Tuning a nanobody against a NifU C-terminal domain

The target is a bacterial NifU C-terminal domain protein, from a family involved in iron-sulfur cluster assembly. The site is mainly a face of beta strands and neighboring loops, where hydrophobic side chains lie among acidic ones.

Target sequence: MVSKEAVIEALETIRPFLQRDGGDLEFVDVDENGAVYVRLLGVCGGCPISNLTLKNLIESQLAEMVEGVTEVIDLTGEE

Starting nanobody: QVQLVESGGGLVQAGGSLRLSCAASGSISDFNLMGWYRQAPGKQRELVAVIFRSGSRYYADSVEGRSTISSDNAKNTVYLQLSSLKPEDTAVYYCNALRRVDYESYDYERYWGQGTQVTVSS

Modelled complex:
Amino acid sequence: MVSKEAVIEALETIRPFLQRDGGDLEFVDVDENGAVYVRLLGVCGGCPISNLTLKNLIESQLAEMVEGVTEVIDLTGEE
Amino acid sequence: QVQLVESGGGLVQAGGSLRLSCAASGSISDFNLMGWYRQAPGKQRELVAVIFRSGSRYYADSVEGRSTISSDNAKNTVYLQLSSLKPEDTAVYYCNALRRVDYESYDYERYWGQGTQVTVSS
């Protein structure tokens, strides 16, 4: 199954790029289907269009770095 | 179609406790997660706590150590116990549920309750 530790480590490599733009992310969980749940934080975390674009970019990066990741789900509550 | 109804909000003094309830019109075992969000005046809605179908729980930093999320599948109800309440916890608290439907057509369906007001006086 998907390694929670591998996901967390991968997300830590992504965080600096978000932080440069005033954003961030927080890992919440990963389920048995490979869905990774996150919170998008900061200025970009409050923008609906930006959140969708960021979620898709994070999803693409994680799927390359971690076996079994299928999608990223944003839990900021804007959707 | 699932409906979520919150209850248990009210006025409480700082340092006090409240238990919020979220009753679902259908089986809560069908959701991948259920959780609580809150929205304070002039602020964006923010995640408070989540309970996943697996039983895993997540708490936002602002309430960690002061809250417990739990579920009762027989009653189709999720609870949020808040303690050591502070004036900054004043907000409308919303119940939320997420059901994954399809990877290709739909990632998930989200359901929202109508909210319950929590007011913490100093």

Numbering runs sequentially along each chain, not by an antibody scheme. Nothing here is measured in the lab: the structures are predicted, and each outcome is a computed judgment of the interface. Every swap is in the binder, and each round is compared with the baseline, the best design so far.

1. L33Y/F52Y/S56A. The binder's Leu33 in CDR1 rests on target Tyr37. In CDR2, Phe52 covers target Val28, Asp29 and Tyr37, while Ser56 grazes Asp29. Predicted binding is sharply reduced, and no reliable complex emerges. Two enlarged side chains may crowd target Tyr37, though the swaps cannot be judged separately.

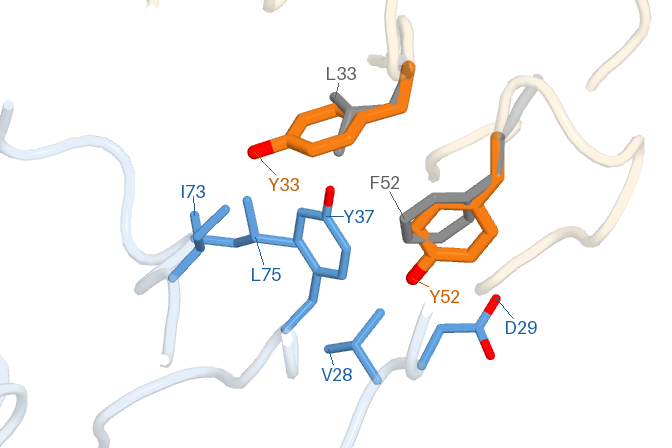
F52Y and L33Y overlaid on the earlier pose near target Val28, Asp29 and Tyr37, with old side chains gray, new ones orange and target residues blue. In every panel, a dashed line is a polar contact in that particular model; the discussion ignores those that don't recur across predictions.

2. Y58W/L98W/R110Y. Tyr58 in CDR2 lies against target Val28 and hydrogen-bonds to Glu26 and Arg39. In CDR3, Leu98 brushes target Ile73 and Arg110 bonds to the Asp74 backbone. The variant ranks far worse. Its placement is too uncertain to read contacts, so added bulk and lost hydrogen bonds are both possible causes.

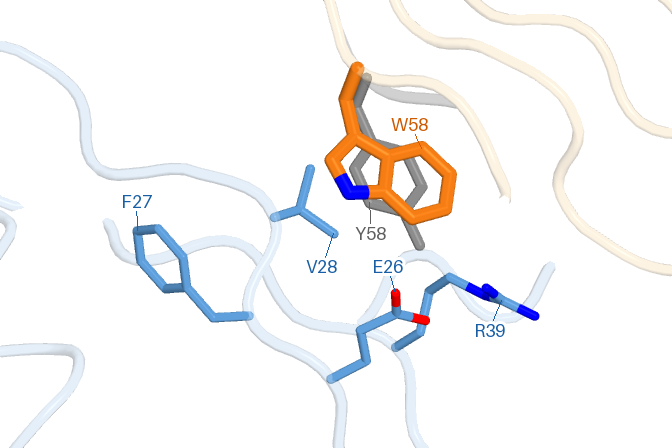
Y58W beside target Glu26, Val28 and Arg39.

3. Y58W/Y103S. Tyr58 again starts against target Glu26, Val28 and Arg39, and Tyr103 in CDR3 hydrogen-bonds to the backbone of target Asn33. The pair is predicted to strengthen binding and becomes the baseline. Trp58 gives up the hydrogen bonds but lies over Val28 and Arg39, while Ser103 makes no lasting contact. The binder's Leu33 also reaches target Leu75, and Arg110 pairs with Glu79. The broad indole plausibly suits the valine and the arginine's flat face, which shifts suspicion in round 2 toward the other swaps.

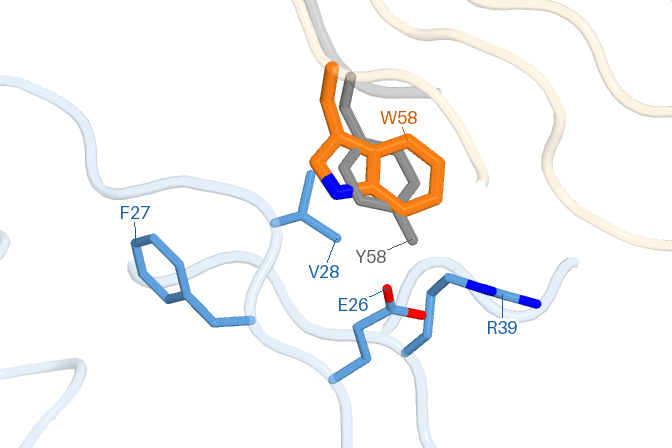
Y58W with target Glu26, Val28 and Arg39.

4. F52I/S56A/L98V. Phe52 spans target Val28, Asp29 and Tyr37, Ser56 now hydrogen-bonds to Asp29, and Leu98 skims Ile73 and Leu75. Predicted binding falls steeply, with no dependable pose. Losing an aromatic face and a hydroxyl together may leave the Asp29 region poorly held.

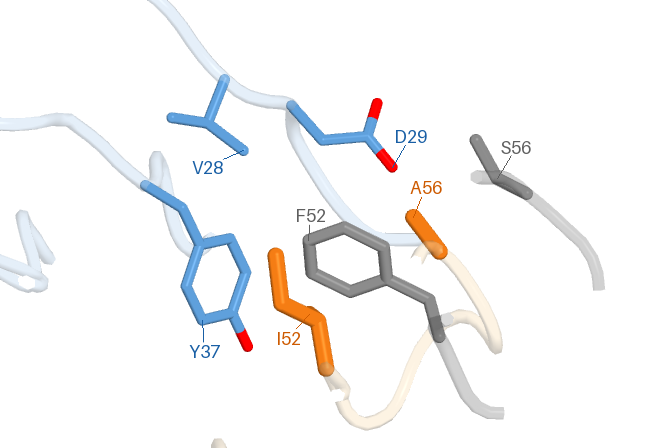
F52I and S56A near target Val28, Asp29 and Tyr37.

5. L33S/L98F/Y106N. Leu33 bridges target Tyr37 and Leu75, Leu98 lies at the fringe of Ile73 and Leu75, and Tyr106 in CDR3 leans on Thr70 and Glu71. This set ranks far worse, and its position on the target is unresolved. Serine probably covers the hydrophobic patch poorly, but the other swaps may contribute.

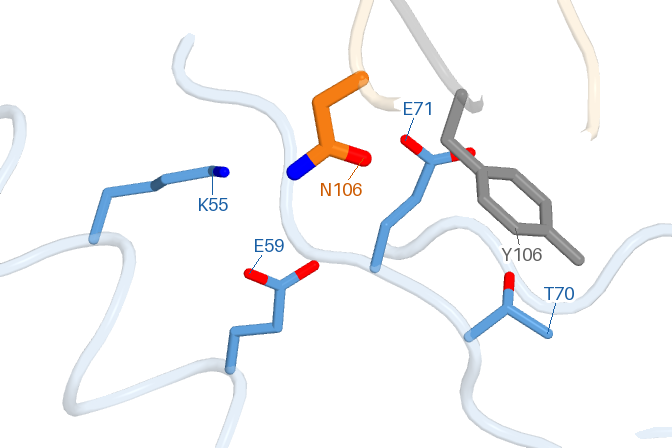
Y106N overlaid on the earlier pose near target Thr70 and Glu71.

6. L33F/F52L. Both original residues touch target Tyr37, with Leu33 also meeting Leu75, and Phe52 meeting Val28 and Asp29. The exchange is predicted to weaken binding greatly and gives no trustworthy arrangement. Because the overall composition is the same, shape at each position seems to matter beyond hydrophobicity.

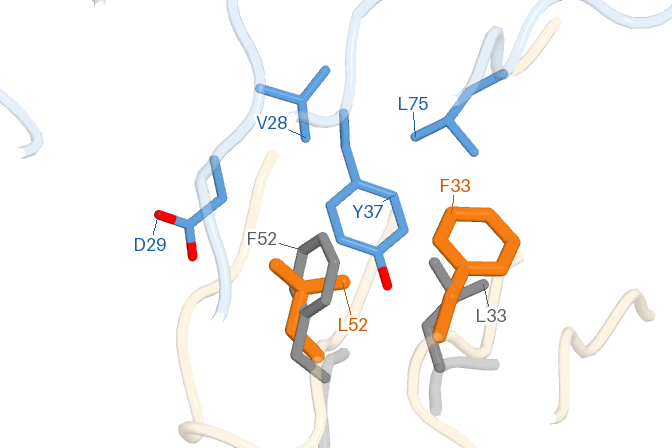
F52L and L33F around target Val28, Tyr37 and Leu75.

7. N32I/W58L/Y106N. Asn32 in CDR1 just reaches target Tyr37, Trp58 covers Val28 and Arg39, and Tyr106 contacts Thr70 and Glu71. Predicted binding is much reduced, without a credible docking. Leucine may be too small to replace the indole, although Y106N also appeared in an earlier loss.

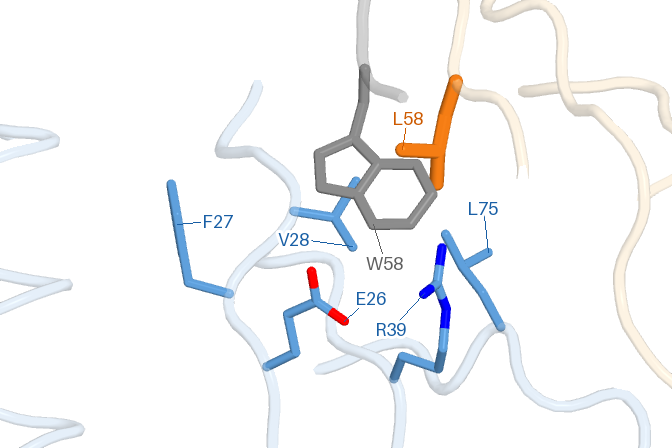
W58L beside target Val28 and Arg39.

8. F52L/S56G/Y108F. Phe52 and Ser56 hold the region around target Asp29, while Tyr108 in CDR3 hydrogen-bonds to Glu71 and rests on Ile73. The design ranks far worse and cannot be placed reliably. Two hydrogen-bonding hydroxyls disappear along with the ring at 52, and any of these could matter.

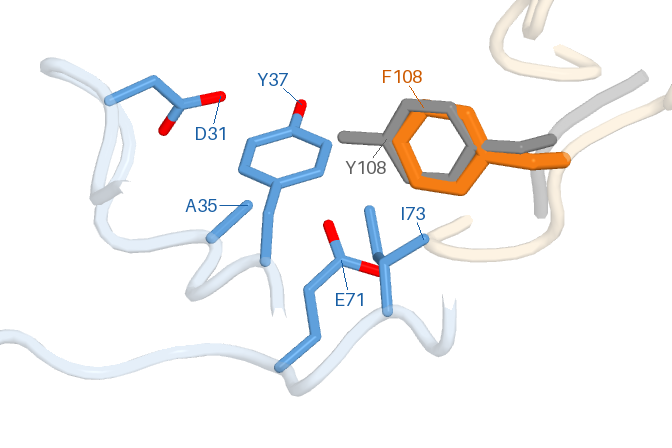
Y108F near target Glu71 and Ile73.

9. F52Y/W58F/Y106N. The three original rings meet target Val28, Asp29 and Tyr37 (Phe52), Val28 and Arg39 (Trp58), and Thr70 and Glu71 (Tyr106). Predicted binding drops heavily, leaving the pose uncertain. Keeping 52 and 58 aromatic is not enough in this combination.

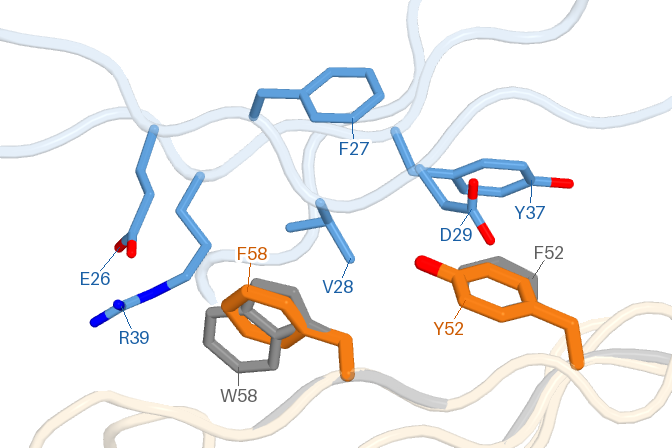
F52Y and W58F overlaid on the earlier pose near target Val28, Tyr37 and Arg39.

10. R99E/S103Y/Y106K. In CDR3, Arg99 and Ser103 have no persistent target partner, and Tyr106 sits against target Thr70 and Glu71. Predicted binding is improved, and all three swaps carry forward. Lys106 hydrogen-bonds to the Thr70 backbone and lies along Glu71, the restored Tyr103 grazes target Asn33, and Glu99 stays free. The binder's Tyr108 loses Glu71, and Arg110 loses its Glu79 salt bridge. A long, positive side chain plausibly suits this acidic edge, though the gain belongs to the set.

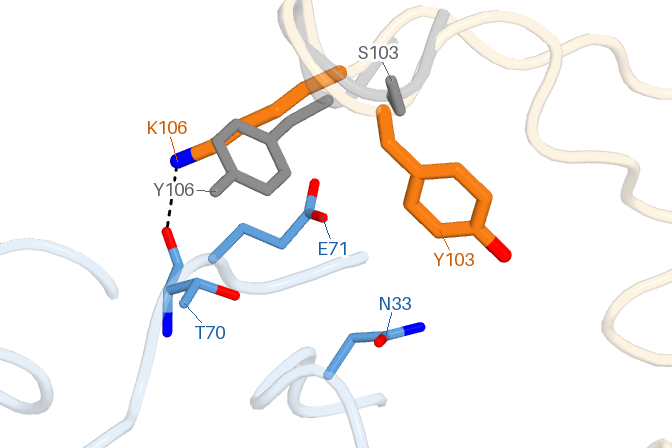
Y106K and S103Y with target Asn33, Thr70 and Glu71.

11. W58Y/K106G. Trp58 lies over target Val28 and Arg39, and Lys106 engages Thr70 and Glu71. This pair ranks worse, so the baseline stays. Tyr58 recovers its hydrogen bonds to Glu26 and Arg39, but Gly106 only skims Glu71, and framework Leu47 loses target Leu75. The regained bonds apparently do not offset losing the indole and the lysine together.

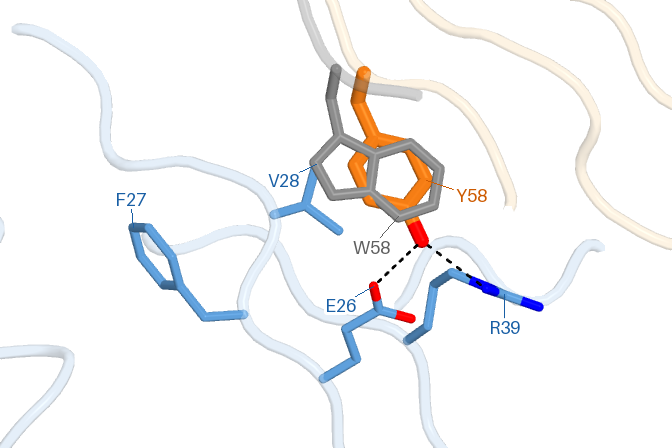
W58Y beside target Glu26, Val28 and Arg39.

12. N32E/D107E/Y108L. Asn32 lightly touches target Tyr37, Asp107 in CDR3 has no stable contact, and Tyr108 now only brushes Ile73. The trio ranks better and becomes the baseline. Leu108 settles against Ile73, a natural aliphatic pairing that may explain the gain. Glu107 remains unengaged, and Glu32 sits near the like-charged target Asp31, so their contacts suggest no benefit.

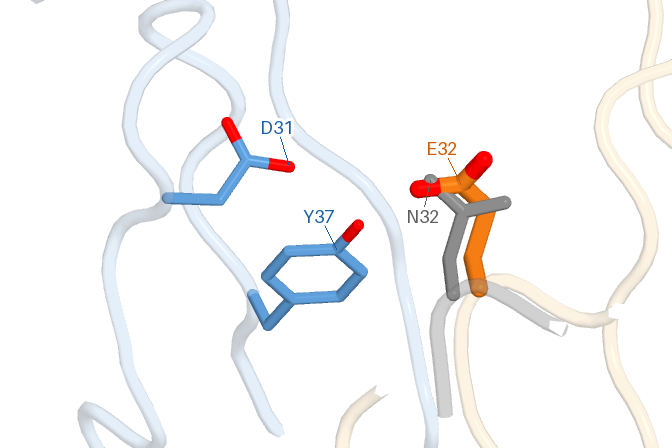
N32E near target Asp31 and Tyr37.

13. L33W/F52W/L108F. Leu33 and Phe52 flank target Tyr37, and Leu108 rests on Ile73. These swaps are predicted to weaken binding severely, and no convincing complex forms. All three add bulk, probably more than the close-fitting surfaces can take.

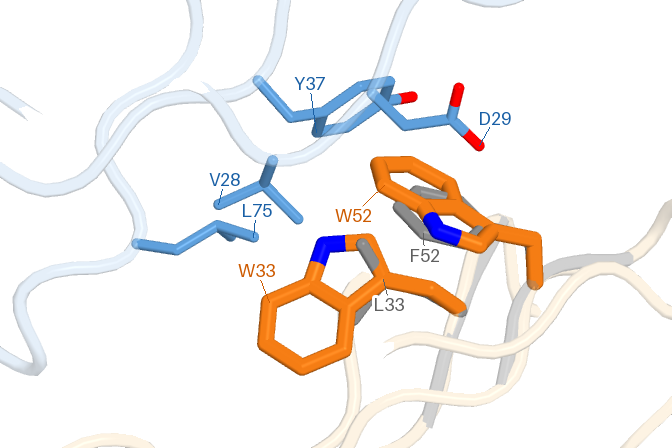
F52W and L33W overlaid on the earlier pose near target Val28, Tyr37 and Leu75.

14. W58Y/R100E. Trp58 covers target Val28 and Arg39, and Arg100 in CDR3 forms a salt bridge with Glu71. The variant ranks far worse. The nanobody adopts a different pose, with Tyr58 on target Glu12 and Thr13 and Glu100 just reaching Thr53. Since W58Y kept the original site in round 11, repulsion between Glu100 and target Glu71 is the likelier cause.

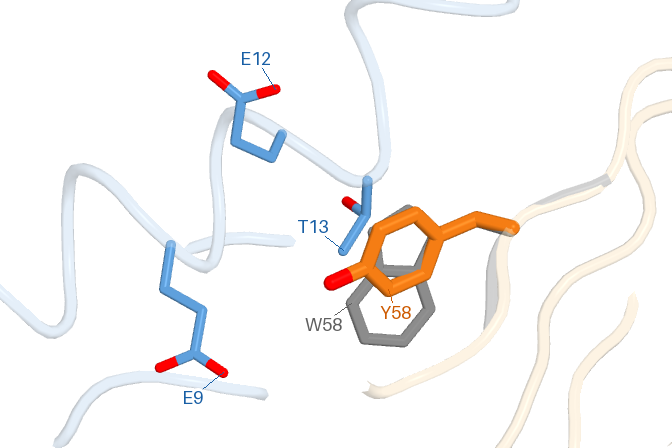
W58Y near target Glu9, Glu12 and Thr13, with the old binder overlaid on the new pose.

15. F52L/R100S. Phe52 contacts target Val28, Asp29 and Tyr37, while Arg100 pairs with Glu71. Predicted binding is greatly reduced, with no well-defined pose. Removing both a ring and a salt bridge probably loosens two separate parts of the interface.

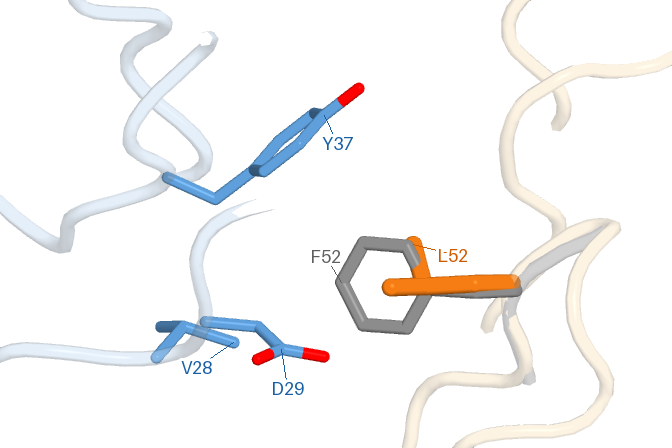
F52L overlaid on the earlier pose near target Val28, Asp29 and Tyr37.

16. F52Y/L108R. Phe52 lies on the patch around target Val28 and Tyr37, and Leu108 meets Ile73. The result ranks far worse, and its docking is unreliable. The added hydroxyl may not fit at 52, or arginine may be a poor partner for isoleucine.

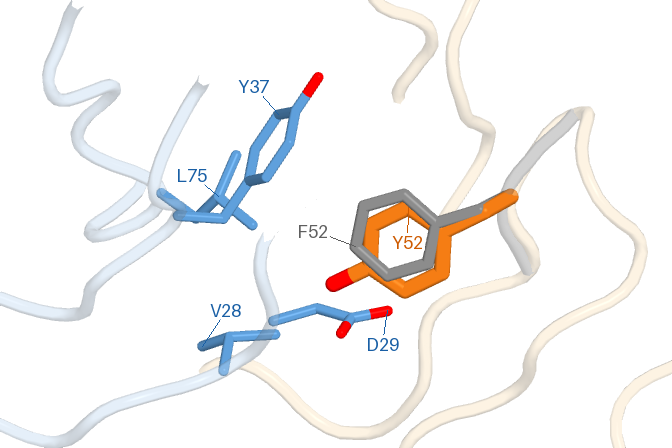
F52Y overlaid on the earlier pose near target Val28, Asp29 and Tyr37.

17. S56A/W58Y/Y103D. Ser56 hydrogen-bonds to target Asp29, Trp58 lies on Val28 and Arg39, and Tyr103 grazes Asn33. Predicted binding is again much reduced, with no secure placement. Losing the serine's bond while adding negative charge near an acidic surface could account for it.

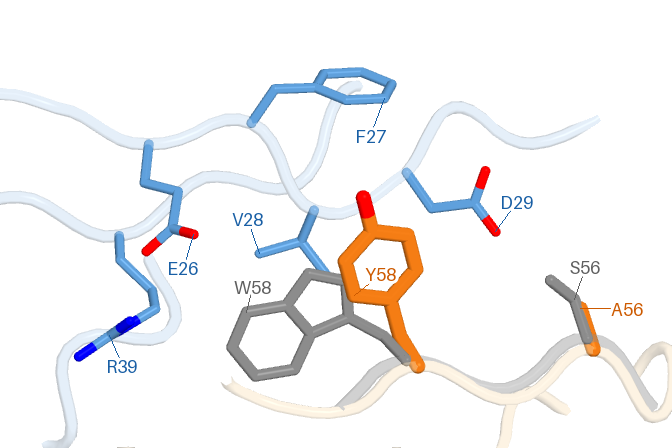
W58Y and S56A overlaid on the earlier pose near target Val28, Asp29 and Arg39.

The best design comes from round 12 and carries N32E/Y58W/R99E/Y106K/D107E/Y108L. It ranks far better than the start, although its predicted interface is only moderately confident.

Final nanobody: QVQLVESGGGLVQAGGSLRLSCAASGSISDFELMGWYRQAPGKQRELVAVIFRSGSRWYADSVEGRSTISSDNAKNTVYLQLSSLKPEDTAVYYCNALERVDYESKELERYWGQGTQVTVSS

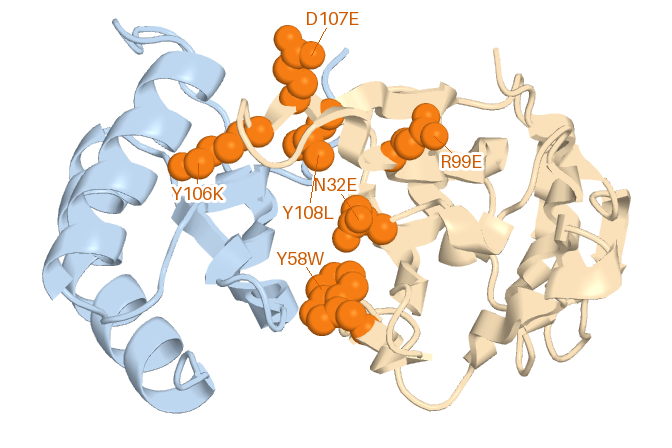
The final complex, with the target pale blue, the binder pale orange and side chains that differ from the start as orange spheres.

The predictions favor a closely fitted hydrophobic center on target Val28, Tyr37 and Leu75. On the binder, that means leucine at 33, phenylalanine at 52 and a broad tryptophan at 58 reaching target Arg39, with another leucine at 108 against target Ile73. The binder's framework Tyr37, Leu47 and Trp112 add contacts spanning target Arg39, Leu75 and Gly77, but were never varied.

Around that center, the predictions favor hydrogen-bond donors and positive charge: Ser56 for target Asp29, Arg100 and Lys106 for the Thr70 and Glu71 edge, and Arg110 for the Asp74 backbone. They argue against resizing 33 or 52, removing the hydroxyl at 56, or placing an acid opposite target Glu71. Every swap came with others, so these preferences are inferences from combinations.